Substitutions in a minibinder against the twitching motility protein PilT

The binder covered a short stretch of loop and helix on PilT from Eubacteriales, a surface combining polar and charged side chains, sulfur-containing residues and exposed backbone. All structures and outcomes described here were computed, and none was measured in an experiment.

Target sequence, possibly a single domain: MLMIKVVCGKKGSGKTRALVDSANSFVSTALGDAVFIDGSSQLMCDLHHKVRFINVSEFPIDISSSCTFLGFLCGIISSNFDVKWVYMDDLIRIVRKPPHEMKELFDGFNELSEKFNVDFYVSIEGDPDSMPDFIKVCY

Starting binder, 91 residues: GYKLSFVPSKKRSEKEKEILLDVKEKLEENFELIETLEEAEKFMKRAAKYNKFLKKKKGISLKNKKLNENFEKVMKEFYENVKERLEREGN

The site ran from Ser40 to Val51 of the target and also included its Phe53. The binder met it with its first two helices and the loop between them. Each candidate was made from, and compared with, the best design so far, called the template.

The first candidate changed Glu29 to Arg and Asn30 to Gln in the first helix. Glu29 had sat near the target's similarly charged Asp46, and Asn30 had only grazed target residues Cys45 and Leu47 to His49. Predicted binding was greatly improved, and this became the template. Arg29 formed a salt bridge with Asp46, while Gln30 hydrogen-bonded to the backbone of Leu47 and His49 and lay against His48 and His49. Relief of repulsion and glutamine's longer reach may both have helped, but neither was tested alone.

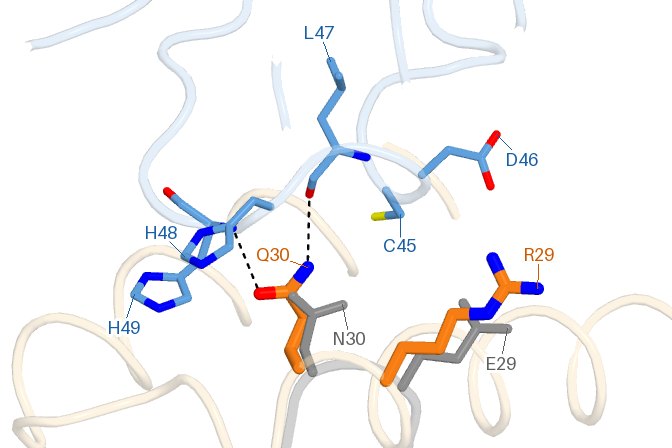
Glu29 to Arg and Asn30 to Gln by target Cys45 to His49, with old side chains gray, new ones orange and target residues blue. Here and below, any dashes link polar atoms that lie close in one sampled model; a bond that most other predictions lack is treated as absent in the text.

Next came Glu35 to Val, Arg46 to Val and Phe53 to Leu. Glu35, in the connecting loop, had paired with the target's Lys50. In the second helix, Arg46 had hydrogen-bonded to the target backbone at Met44, His48, His49 and Val51, and Phe53 had rested on target Ser41 and Gln42. Predicted affinity fell sharply, and the binder could not be placed reliably. Valine can reproduce neither polar interaction, though the blame cannot be apportioned.

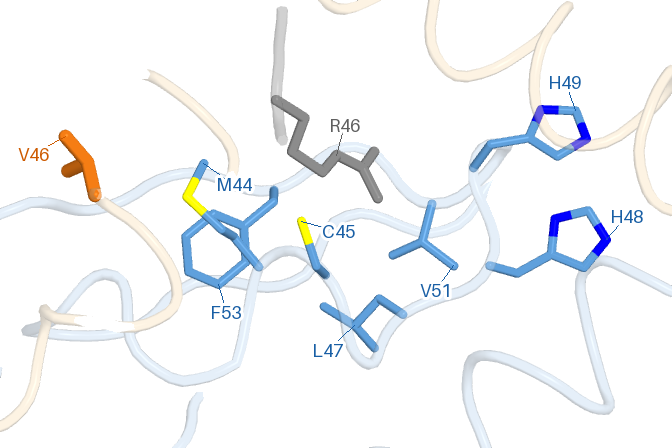
Arg46 to Val, overlaid on the template's pose, near target Met44, Cys45, His48, His49 and Val51.

Ala47 to Met enlarged a second-helix residue that had just brushed the target's Cys45. It was predicted to be very damaging, leaving no dependable binding arrangement. There was perhaps too little room for methionine.

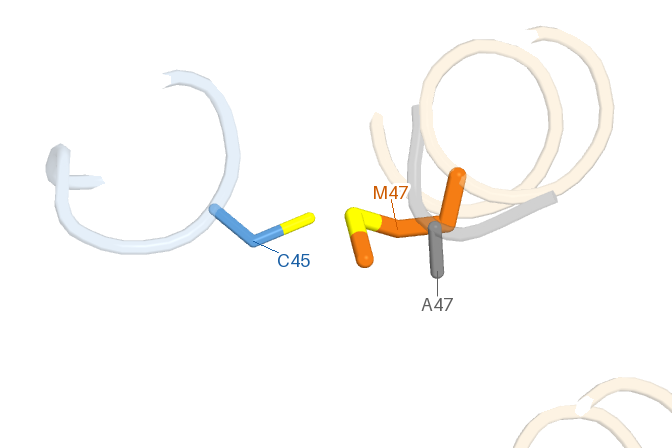
Ala47 to Met, overlaid on the template's pose, beside target Cys45.

Val82 to Gln altered a third-helix position with no lasting target contact. This was a much poorer predicted binder, of uncertain placement. The contacts offer no explanation, although a polar residue might disturb the binder's own packing.

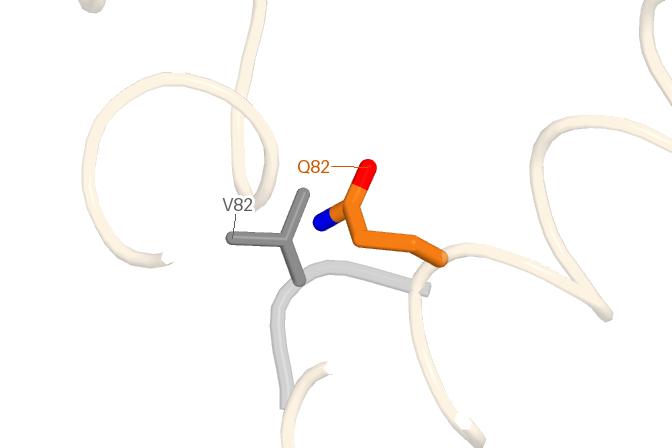
Val82 to Gln, overlaid on the template's pose, with no target residue close enough to draw.

Ala47 to Met, by the target's Cys45, was then paired with Lys63 to Asp, at a loop position off the interface. Predicted binding was greatly reduced, with no trustworthy model of the complex. The methionine alone had done as much, so the aspartate's effect is unknown.

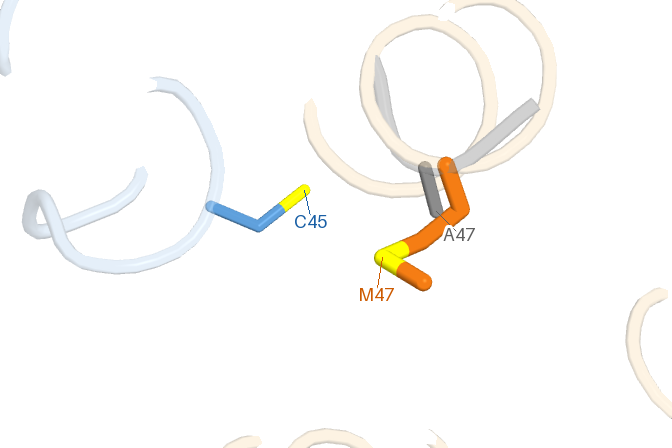
Ala47 to Met from the paired substitutions, overlaid on the template's pose, with target Cys45.

Glu39 to Gln removed the charge from a second-helix residue lying against the target's His49. It was predicted to weaken binding greatly, and no clear docking emerged. The contacts do not explain so large an effect from a side chain of similar shape.

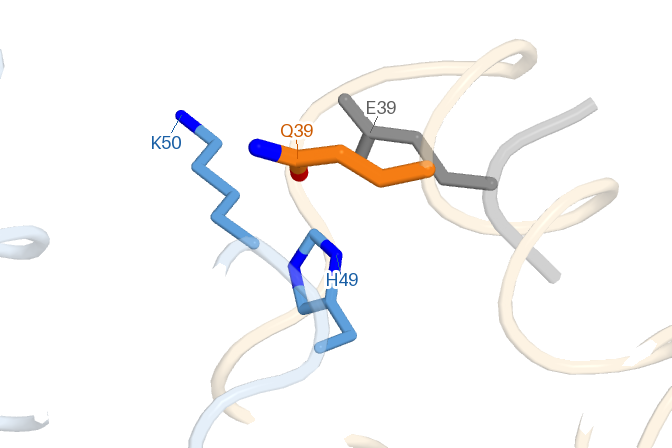
Glu39 to Gln, overlaid on the template's pose, near target His49 and Lys50.

Another candidate combined Glu39 to Gln, beside the target's His49, with Asn70 to Glu, at a third-helix position lacking steady contact. Predicted affinity again fell steeply and the orientation was unresolved. Glu70 evidently did not compensate.

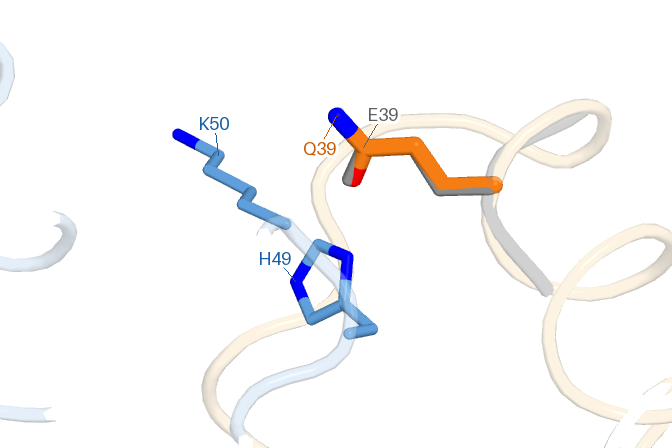
Glu39 to Gln from the paired substitutions, overlaid on the template's pose, by target His49 and Lys50.

Lys26 to Arg, Glu39 to Arg and Phe53 to Tyr came together. Lys26, in the first helix, had touched the target's Cys45 and formed a salt bridge with its Asp46; Glu39 had met target His49, and Phe53 target Ser41 and Gln42. The combination was predicted to be very damaging and gave no reliable complex. Arg39 might have been repelled by the target's Lys50, but no substitution was isolated.

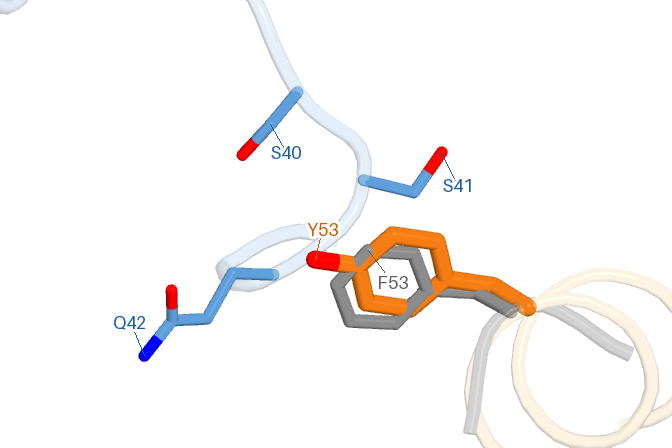
Phe53 to Tyr, overlaid on the template's pose, with target Ser40, Ser41 and Gln42.

Lys57 to Glu reversed a charge in the second helix, where the lysine had only lightly touched the target's Gln42. Predicted binding was much reduced, and the binder's position became uncertain. So faint a contact hardly explains this; altered charge balance may have mattered.

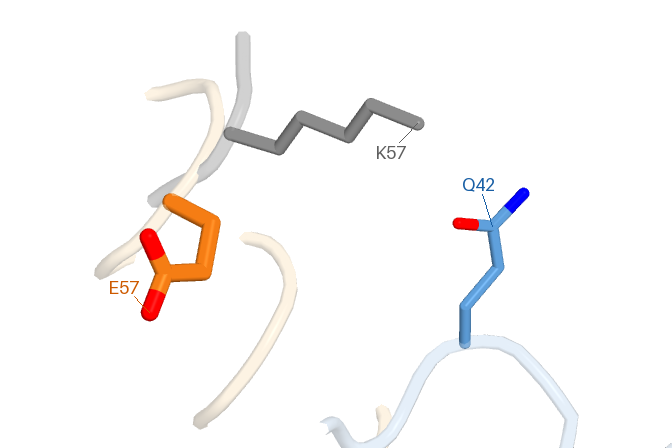
Lys57 to Glu, overlaid on the template's pose, near target Gln42.

Phe43 to Met, Lys49 to Arg and Phe53 to Ala all lay in the second helix. On the target, Phe43 had covered Cys45 and His49, Lys49 had leaned on Met44, and Phe53 had covered Ser41 and Gln42. The result was a far poorer predicted binder with no convincing placement. Losing the aromatic rings plausibly removed close packing, though the individual effects are unknown.

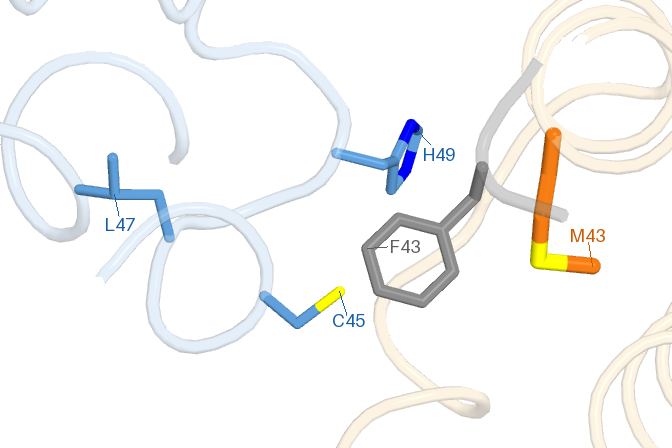
Phe43 to Met, overlaid on the template's pose, among target Cys45, Leu47 and His49.

Lys26 to Tyr replaced the lysine that met the target's Cys45 and Asp46. It was predicted to weaken binding severely, and the complex was poorly defined. Tyrosine is bulkier and cannot form the salt bridge, and either could have been responsible.

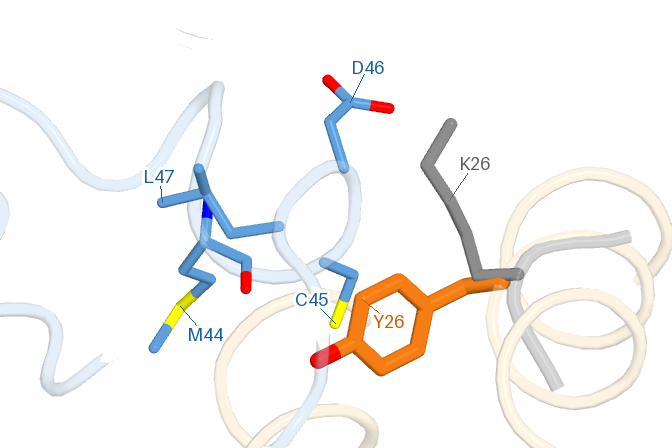
Lys26 to Tyr, overlaid on the template's pose, near target Met44 to Leu47.

Phe53 to Leu was then tried alone, at the position covering the target's Ser41 and Gln42. Predicted affinity fell, though less drastically. Leucine kept Ser41 but lost Gln42, as did the binder's neighboring Tyr50. A broad ring probably covers this loop better than a smaller, branched side chain.

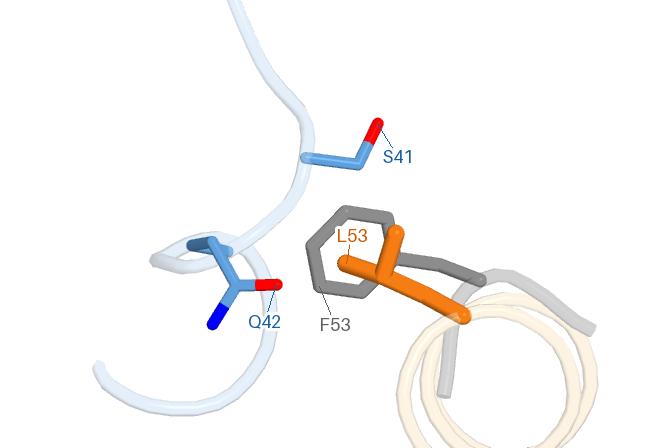
Phe53 to Leu beside target Ser41 and Gln42.

Glu35 to Gln neutralized the salt-bridge partner of the target's Lys50. Predicted binding was greatly reduced. Gln35 held no steady contact, the binder shifted, and its Arg29 parted from the target's Asp46. The charge at position 35 seems to help hold the binder in register.

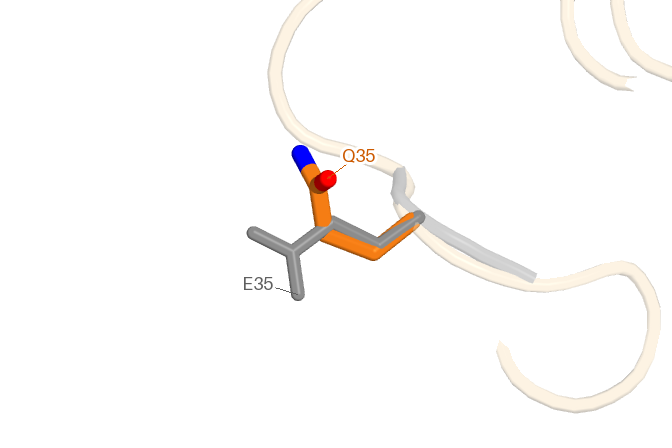
Glu35 to Gln, with the old binder overlaid on the new pose and no target residue close enough to draw.

Asn51 to Phe changed a second-helix residue that had no regular contact with the target. It was predicted to be advantageous and was carried into the template. Phe51 also stayed off the target, so any benefit was presumably indirect, perhaps through packing within the binder.

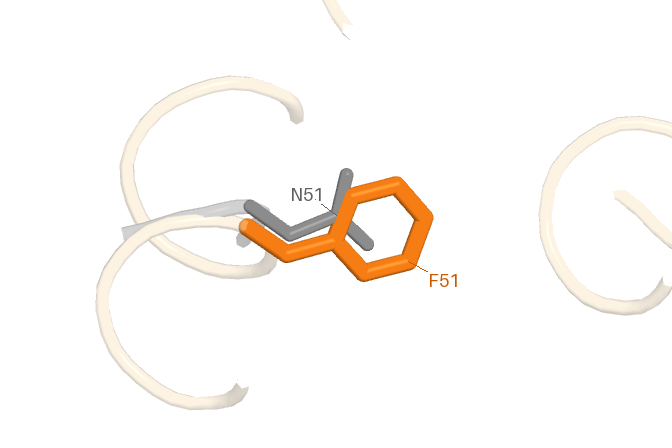
Asn51 to Phe, with no target residue close enough to draw.

Ile34 to Ala shortened a loop residue that had pressed against the target's His49. Predicted affinity fell sharply, and no credible docking remained. Alanine was probably too small to support the histidine ring.

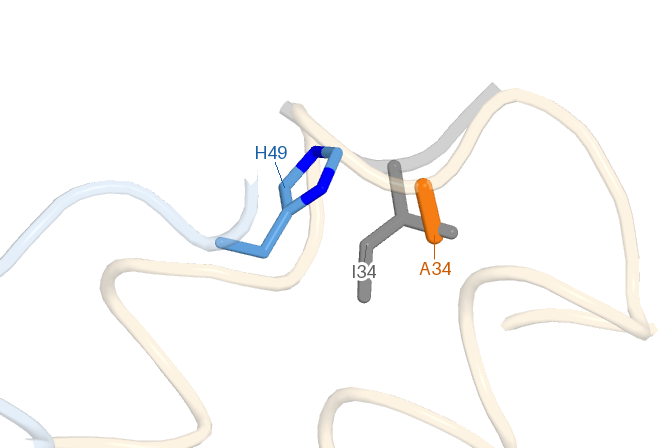
Ile34 to Ala, overlaid on the template's pose, by target His49.

The next candidate combined Arg12 to Leu in a loop with Glu39 to Gln and Lys55 to Met in the second helix. Only Glu39 had steadily touched the target, at His49. The set was predicted to strengthen binding and became the template. Gln39 still lay against His49, and Leu12 and Met55 stayed off the target, so contacts do not explain the gain. Since Gln39 had fared badly before, its effect apparently depended on the rest of the sequence.

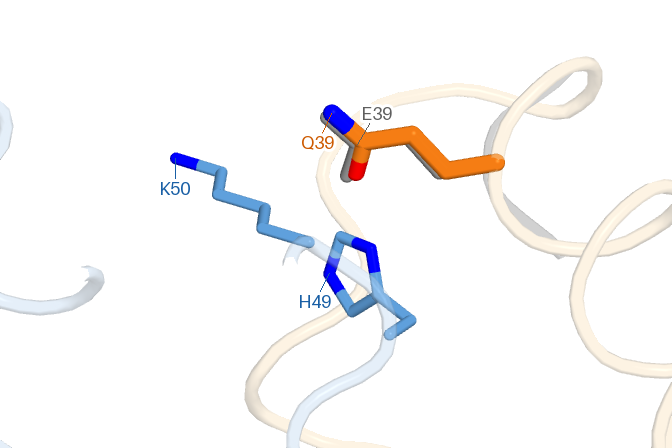
Glu39 to Gln near target His49 and Lys50.

Leu33 to Phe altered a first-helix residue that rested on the target's His48 and made a backbone hydrogen bond with its His49. Predicted binding was essentially unchanged, and the template was kept. Phe33 preserved both interactions. The binder's Gln39 gained a hydrogen bond to His49 while its Arg29 lost the salt bridge to target Asp46, changes that may have offset each other.

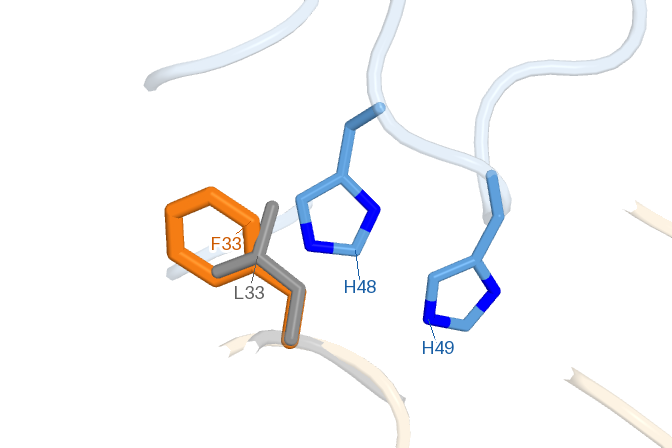
Leu33 to Phe beside target His48 and His49.

Arg29 to Lys was paired with Gln39 to Glu, altering the residues that met the target's Asp46 and His49, respectively. The pair was predicted to be tolerated, without gain, and was not retained. Glu39 stayed against His49, whereas Lys29 made no lasting contact. The Arg29 salt bridge may therefore have been dispensable, unless Glu39 compensated.

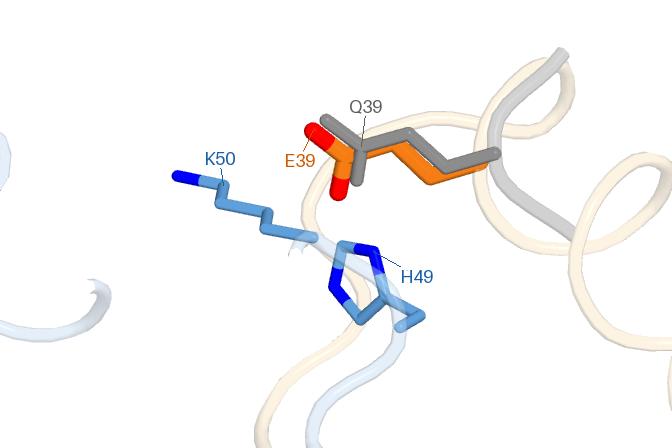
Gln39 to Glu near target His49 and Lys50.

The best design overall carried Arg12 to Leu, Glu29 to Arg, Asn30 to Gln, Glu39 to Gln, Asn51 to Phe and Lys55 to Met. It was a far better predicted binder than the starting design, with a confidently modelled interface.

Final sequence: GYKLSFVPSKKLSEKEKEILLDVKEKLERQFELIETLEQAEKFMKRAAKYFKFLMKKKGISLKNKKLNENFEKVMKEFYENVKERLEREGN

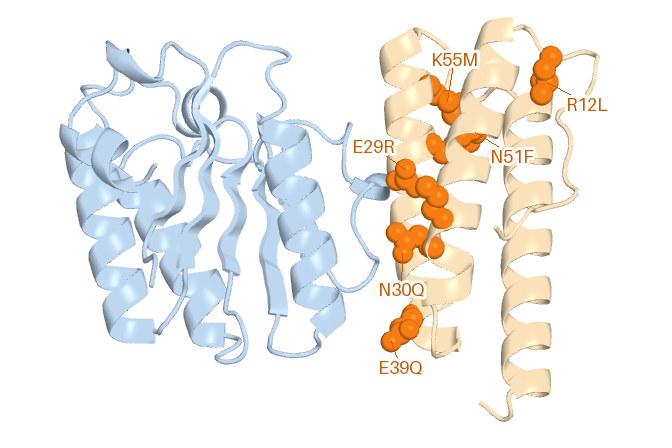
The final complex, with the target pale blue, the binder pale orange and side chains differing from the start as orange spheres.

For this target, the predictions favor complementary charges: binder Lys26 against target Asp46, binder Glu35 against target Lys50, and a basic rather than acidic residue at binder position 29. They favor Gln30 and Arg46 reaching the target's exposed backbone, although neither was tested alone. The target's His48 accepted leucine or phenylalanine at binder position 33, while its Met44, Cys45 and His49 were covered by the binder's Ile34, Phe43, Lys49 and Tyr50. Binder Phe53 suited target Ser41 and Gln42, and position 39 took glutamate or, in the later background, glutamine. The predictions argue against shrinking binder residues 34 or 53, enlarging Ala47, neutralizing Lys26 or Glu35, making Lys57 acidic, or making Val82 polar despite its distance from the target.